Client: The target is an ester cyclase: MMYTQQTDYKTVIRDRFYHQAVDGNHLELIDEIFSPDCKFYASGEQEAVGRDAFKDYLSLFREALNFRHSVDDQIAEGDKVTTRWTVRGKHTKSLLGYEGRGNEVLYSGISIFEFNGSGQVVEVWSAFDQLGLHKQLGAAEPTPF

The starting minibinder is: MTKEEKLKELKYKLRQLKLSLRFLKYGKRDADEEDKEEYKEIIKSTEKKIEGIEKRIEKLEKQ

This is the structural model for those sequences.
């Protein structure tokens, strides 16, 4: 029975969050999965973003990339689920200051989700390949002369 | 395109560039030495773009 709780948390993150809320564009599910005071640490800064700002970020990326996540690995211990994920998408609209050129993008990352006693996520810490993403969006291209 | 539409577009781009800058600074903290130099170059370019857009917004809002 103890392993069932950790299995439930992994399923919530893989199926309800990544598959349904994010890839399926059902961002209202984030209000069920995440505590209203959930803190998202995207940049490693002392300031977290809140749940609504997090939904805005997901919407922005999905609109520009029409992306899909694969959950490559999950490790659960106690109140935490760590997920290694990969995004595949196509850069068709403006993102992060770069216009879409129709190229495919592929990047990966790790997110750590911490659950509270009520079974909602209260903190997310993420790291992903920022340099690789920005280069795929066009950041490494020389200025035309 | 109207003044109001141009301002909306510029402010949207500004928000995206500021988000990019936040992500780049986060990614640079854990990068190896070679990647840190690439991060620094992209960060500098992004800061220049932000500065340029801020000036364009200021000019348009005056008139």
């Amino acid at each position: 029975m103890m392993y069932t709780q950790q299995t439930d948390y992994k399923t919530v993150i893989r199926d309800r969050f990544y598959h349904q809320a994010v890839d399926g564009n059902h961002l209202e599910l984030i209000d069920e999965i995440f505590s209203p005071d959930c803190k998202f640490y995207a940049s490693g800064e002392q300031e977290a973003v809140g749940r609504d700002a997090f939904k805005d970020y997901l919407s922005l990326f999905r609109e520009a990339l029409n992306f899909r996540h694969s959950v490559d690995d999950q490790i659960a211990e106690g109140d935490k689920v760590t997920t290694r994920w990969t995004v595949r998408g196509k850069h068709t609209k403006s993102l992060l200051g770069y216009e879409g050129r129709g190229n495919e993008v592929l990047y990966s990352g790790i997110s750590i989700f911490e659950f509270n006693g009520s079974g909602q996520v209260v903190e997310v810490w993420s790291a992903f390949d920022q340099l690789g993403l920005h280069k795929q969006l066009g950041a490494a291209e020389p200025t035309p002369f | 395109m109207t003044k109001e539409e141009k301002l909306k577009e510029l402010k949207y781009k500004l928000r995206q560039l500021k988000l990019s800058l936040r992500f780049l600074k986060y990614g640079k903290r854990d990068a190896d030495e070679e990647d840190k130099e690439e991060y620094k170059e992209i960060i500098k370019s992004t800061e220049k773009k932000i500065e340029g857009i801020e000036k364009r917004i200021e000019k348009l809002e005056k008139q």

Consultant: All the structures and binding effects discussed here are computed predictions, not measurements.

Client: Does the binder mutant with Q16L and G27N have a damaged interface?

Consultant: Yes, binding is predicted to suffer. In the binder's first helix, Q16 rests against target L60, L95 and L96 and hydrogen-bonds to the L96 backbone, while G27 grazes target Q130. The mutant has no reliable pose, so the starting design remains the parent sequence, the one that receives new mutations.

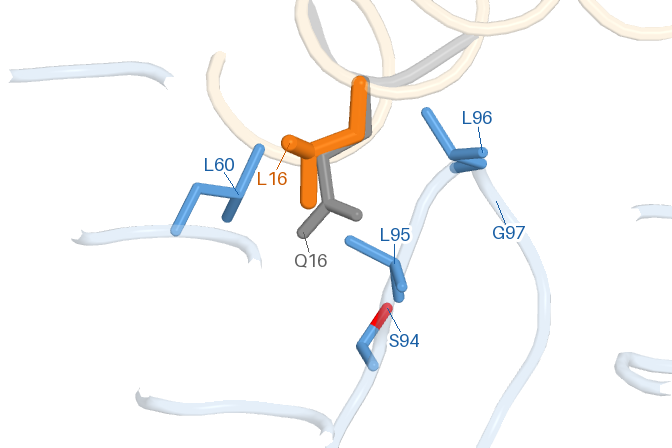
Q16L overlaid on the parent pose near target L60, L95 and L96, with the old side chain gray, the new one orange and target residues blue. Here and below, any dashes link polar atoms that lie close in one sampled model; the text goes by what most predictions agree on, which may be fewer bonds.

Client: Is K49F harmful or helpful to the complex?

Consultant: Harmful, in the prediction. K49, in the binder's second helix, only brushes target Y98, which does little to explain the loss. The mutant cannot be placed confidently and is dropped.

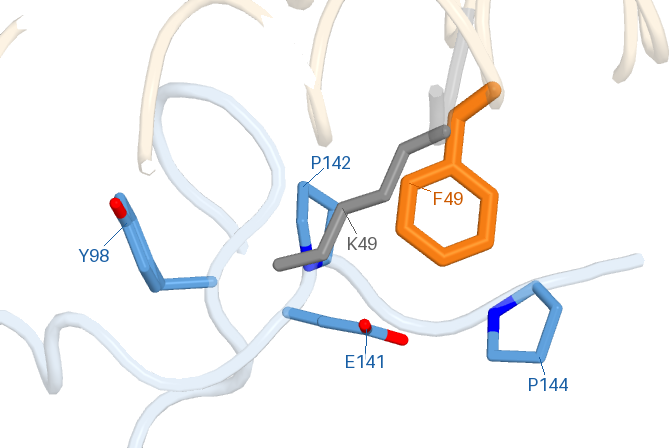
K49F with target Y98, E141, P142 and P144.

Client: Is Q16L alone a gain or a loss for binding?

Consultant: A predicted loss, so the parent sequence stays. Leucine cannot make glutamine's hydrogen bond to the backbone of target L96, which may matter in this setting, though the mutant's pose is uncertain.

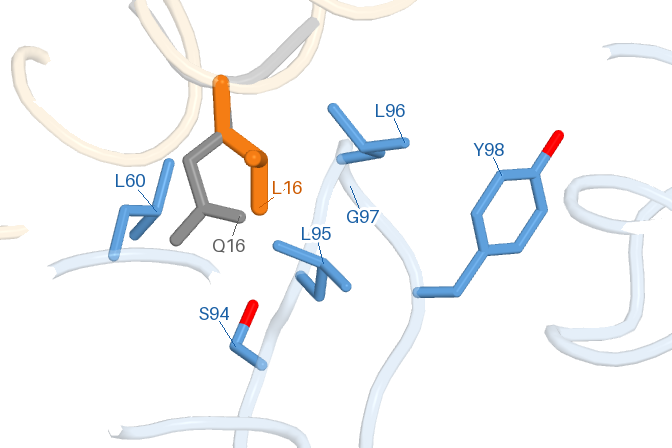
Q16L overlaid on the parent pose beside target L60, L95 and L96.

Client: With E9K, would the binder hold the target more firmly?

Consultant: No, it is expected to hold about as firmly as before. Neither side chain at this first-helix position makes steady contact with the target, which probably explains why reversing the charge matters little. E9 stays.

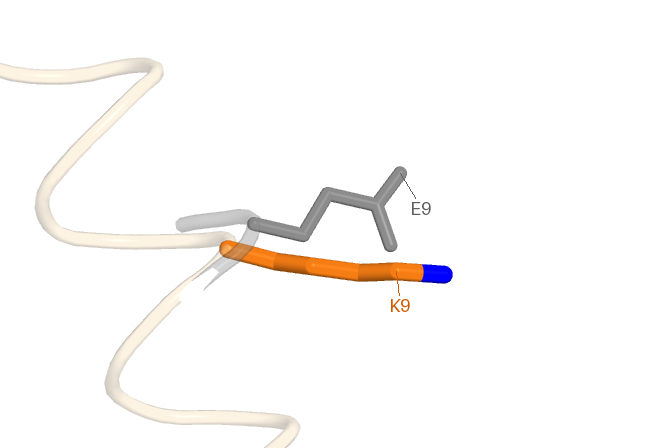
E9K, with no target residue close enough to draw.

Client: Do S20D and F23W together damage the interface?

Consultant: No, they are predicted to benefit binding, and both enter the parent sequence. Like serine, D20 touches target L96 and hydrogen-bonds to H134. Along the same first helix, F23 contacts target F61, L96, F128, Q130 and H134, whereas W23 lies against A42, E45 and Y57, with a hydrogen bond to E45 and a backbone one to Q130. Binder Y12 gains a bond to the backbone of target D56, while Q16 loses target L95 and L96. Neither mutation can be credited alone.

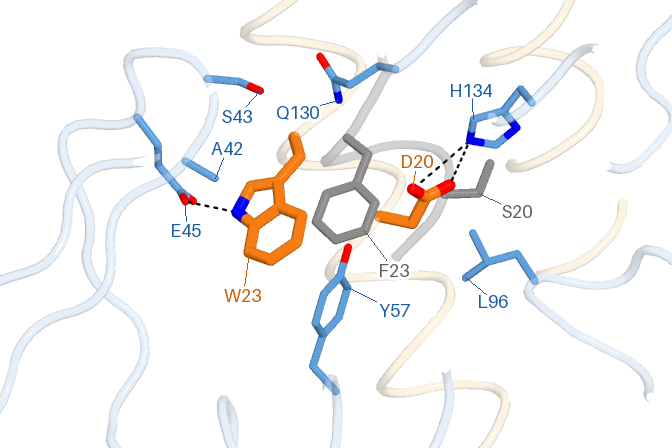
S20D and F23W among target A42, E45, Y57, L96, Q130 and H134.

Client: Does D20E help or harm the complex?

Consultant: Neither; it is computed to be roughly neutral, and D20 stays. Glutamate retains target L96 and H134 and adds hydrogen bonds to Y57 and Q130, but binder I42 loses target A139. Extra bonds need not mean a better design.

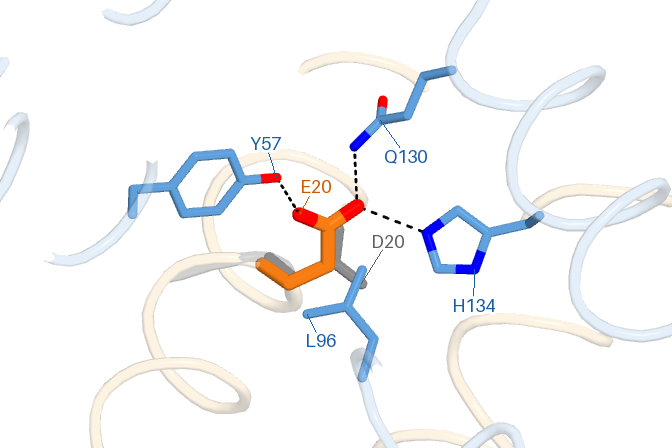
D20E with target Y57, L96, Q130 and H134.

Client: Is E38W a gain or a loss, in your view?

Consultant: A large predicted loss, so it is discarded. E38, in the second helix, touches target L131 and P142 and forms a salt bridge with K135. The mutant has no dependable pose, plausibly because a bulky neutral ring replaces that charge partner.

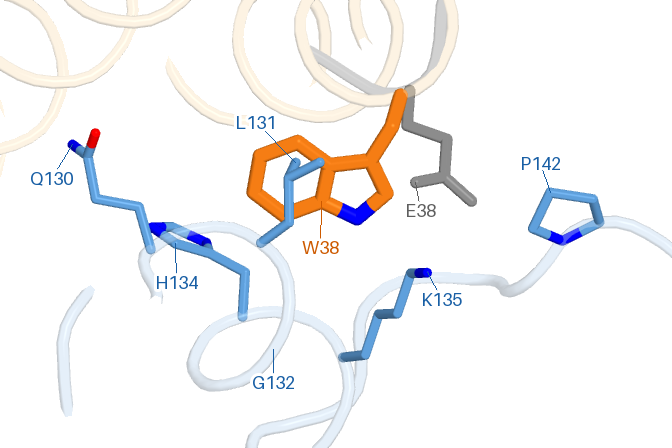
E38W overlaid on the parent pose near target L131, K135 and P142.

Client: Would Q16L with E38D give a firmer hold?

Consultant: Yes, the modelled hold is firmer, and both join the parent sequence. Q16 at this stage touches only target L60, whereas L16 nestles among Y57, L60, F61 and L96. D38 preserves the salt bridge to target K135, and binder D20 gains hydrogen bonds to target Q130. Leucine may suit now because glutamine's bond to target L96 is already gone, although E38D could also contribute.

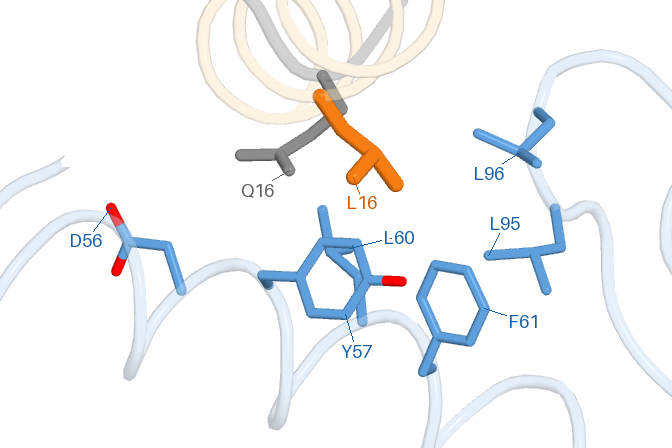
Q16L among target Y57, L60, F61 and L96.

Client: Do Y26F and D35E damage the interface?

Consultant: No, binding is predicted to hold steady, and neither is adopted. Either ring at binder position 26 lies on target S43 and G44, and either acid at 35 touches target L131. The tyrosine hydroxyl seems dispensable.

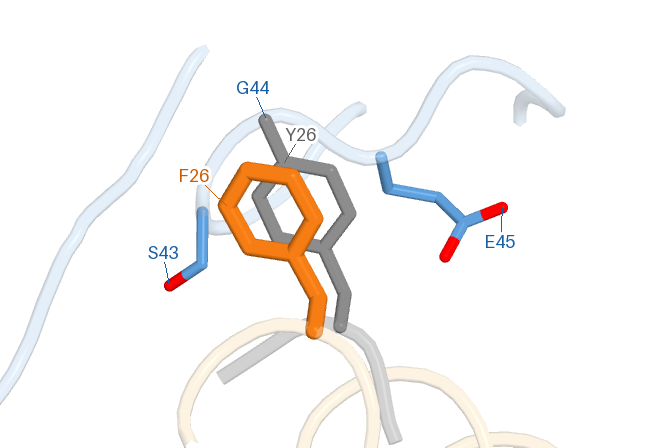
Y26F beside target S43, G44 and E45.

Client: Is W23Q harmful or helpful?

Consultant: Helpful, by prediction, and it enters the parent sequence. Tryptophan contacts target A42, E45, Y57 and F128, while glutamine keeps only A42. Binder Y12 gains a hydrogen bond to target D56, but the contacts do not readily explain the improvement.

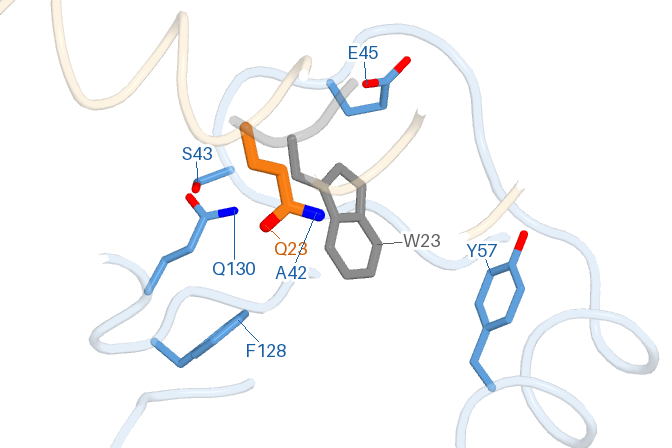
W23Q with target A42, E45, Y57 and F128.

Client: Is the mutant with L16R and D38S a gain or a loss?

Consultant: A heavy computed loss, with no trustworthy pose, so neither is kept. Arginine brings charge to where L16 meets target Y57, F61 and L96, and serine gives up the salt bridge to target K135. Either could be responsible.

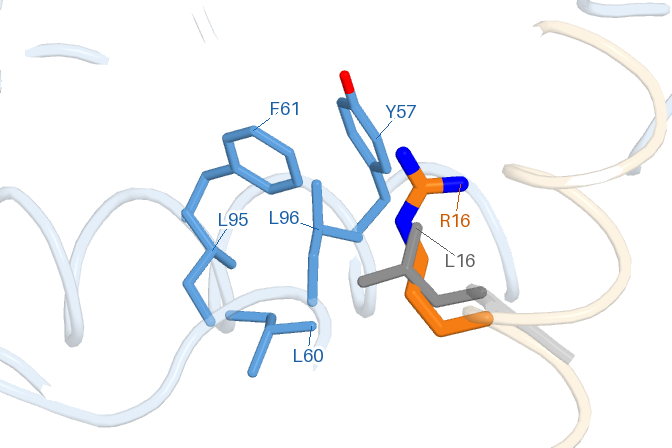
L16R near target Y57, F61 and L96.

Client: With D20W and D38E, would the binder hold on more firmly?

Consultant: No, far less firmly in the prediction, and the parent sequence stands. The pose is uncertain, but tryptophan is the likelier cause: it replaces a small acid bonded to target Q130 and H134, whereas E38 pairs with target K135 in earlier designs.

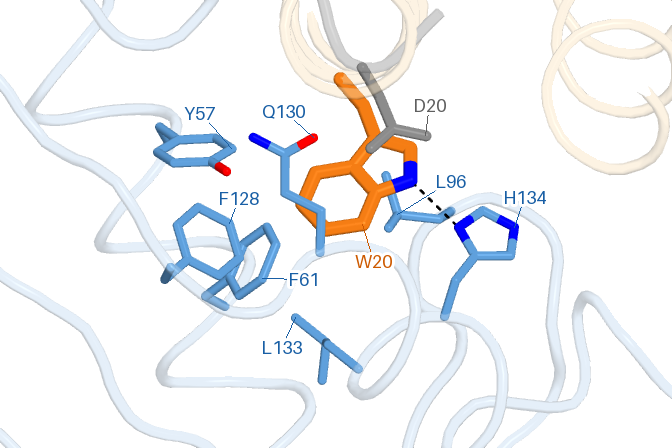
D20W among target Y57, L96, Q130 and H134.

Client: Do R15V and L17R damage the interface?

Consultant: Yes, predicted binding suffers badly, and both are dropped. In the first helix, R15 skims target A53 and Y57, while valine makes no steady contact. Binder position 17 touches target L96 either way. Charge beside that leucine may be unfavorable, but these small contact changes leave the size of the loss unexplained.

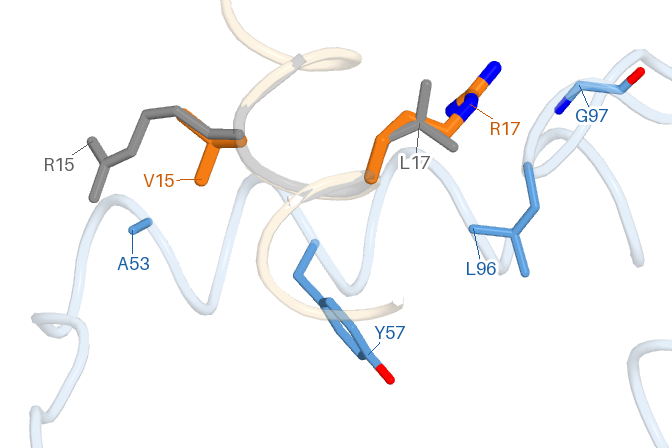
R15V and L17R with target A53, Y57, L96 and G97.

Client: Is D20M with R22K harmful or helpful?

Consultant: Very harmful, as modelled, so neither is retained. M20 lies against target Y57 and L96 but lacks aspartate's hydrogen bonds to Q130 and H134, and binder L24 also loses target Q130. K22 keeps arginine's salt bridge to target E45 and adds one to E47, so suspicion falls mainly on methionine.

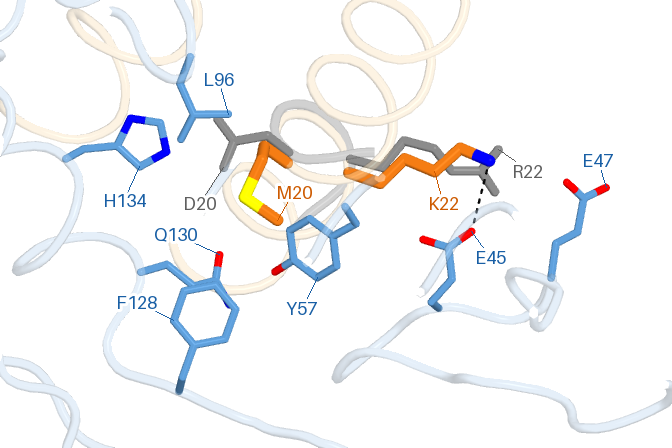
D20M and R22K with target E45, E47, Y57, L96, Q130 and H134.

Client: Does Y39F amount to a gain or a loss?

Consultant: Seemingly neither; the prediction is a wash, and Y39 stays. Both rings at this second-helix position rest on target L131, suggesting that the hydroxyl adds little.

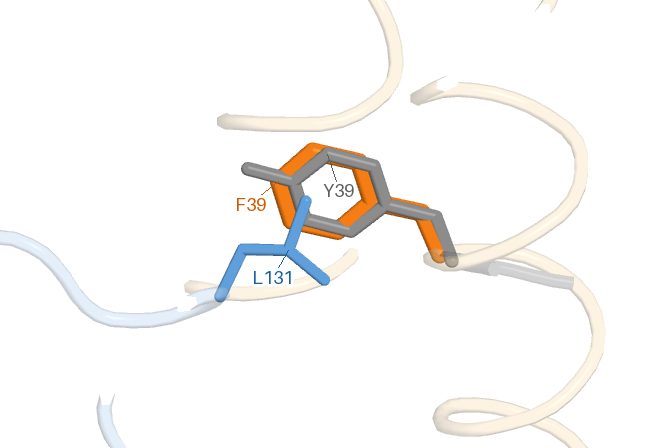
Y39F beside target L131.

Client: Would L16F and R22F make the hold firmer?

Consultant: No, it is expected to be much weaker, and both are rejected. Of leucine's target partners Y57, F61 and L96, F16 keeps only Y57, perhaps because the ring fits poorly. F22 touches target G44 and E45 but cannot form arginine's salt bridge, and binder Y12 loses its bond to target D56.

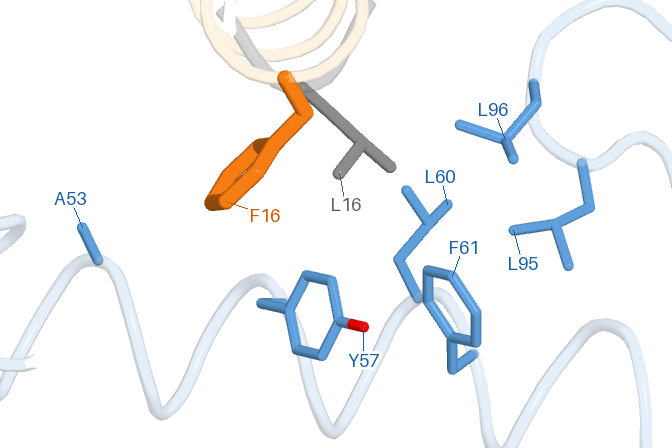
L16F near target Y57, L60, F61 and L96.

Client: Does pairing R15V with K49L damage the interface?

Consultant: Yes, computed binding falls sharply, so the parent sequence is unchanged. K49 now touches target G97 and hydrogen-bonds to the L96 backbone, whereas leucine hardly reaches either. V15 again lacks steady contact, and binder Y12 loses its bond to target D56. Both mutants containing R15V fare badly, but neither isolates it.

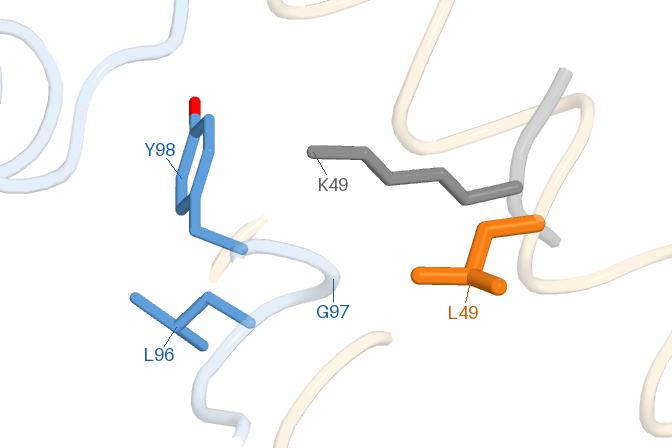
K49L beside target L96, G97 and Y98.

Client: Is G27N by itself harmful or helpful?

Consultant: Helpful, in the prediction, and it joins the parent sequence. Glycine has no steady target contact here, while asparagine's amide hydrogen-bonds to target Q130, a plausible source of the gain. Its earlier loss comes alongside Q16L and in a different parent sequence.

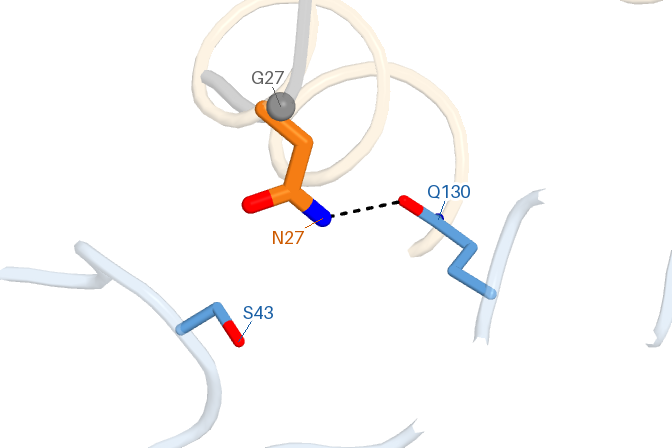
G27N with target S43 and Q130.

Client: Are Y12M and L19F together a gain or a loss?

Consultant: A predicted gain, and both are carried forward. M12 keeps tyrosine's contact with target D56 and adds L60. F19 keeps leucine's contacts with target E45 and Y57 and adds A42 and V49, while binder L16 regains target L60. Fuller packing along the first helix probably helps, though the two contributions cannot be separated.

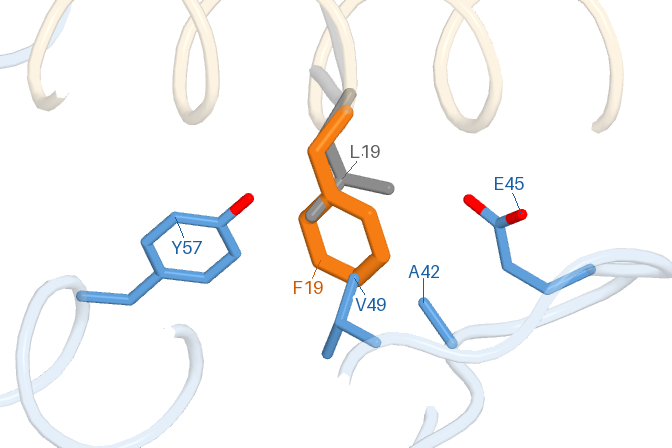
L19F among target A42, E45, V49 and Y57.

Client: Which design comes out best overall?

Consultant: The one combining Y12M, Q16L, L19F, S20D, F23Q, G27N and E38D. It has a confidently modelled interface and is predicted to bind far better than the start: MTKEEKLKELKMKLRLLKFDLRQLKYNKRDADEEDKEDYKEIIKSTEKKIEGIEKRIEKLEKQ

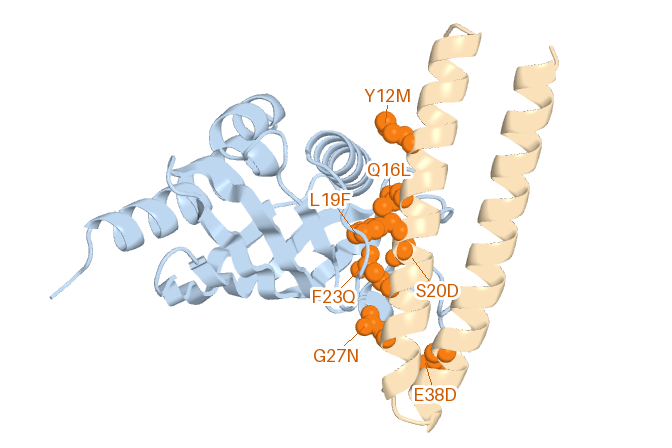
The whole final complex, with the target pale blue, the binder pale orange and side chains that differ from the start as orange spheres.

Client: What does this target want from a binder?

Consultant: The predictions favor a first helix with hydrophobic side chains, M12, L16, L17 and F19, covering target V49, Y57, L60, F61 and L96. Beside these, they favor polar partners: an acid at binder position 20 for target Q130 and H134, N27 for target S43 and Q130, and a positive charge at 22 for target E45. Glutamine is preferred to tryptophan at 23.

On the second helix, they favor an acid at 38 for target K135 and lysine at 49 for the backbone of target L96. Binder positions 26 and 39 appear to accept either tyrosine or phenylalanine.

They argue against tryptophan at 38 and phenylalanine at 49. Less certainly, because the evidence comes from paired mutations, they disfavor large hydrophobic residues at 20, arginine at 16 or 17, phenylalanine at 16 or 22, and valine at 15.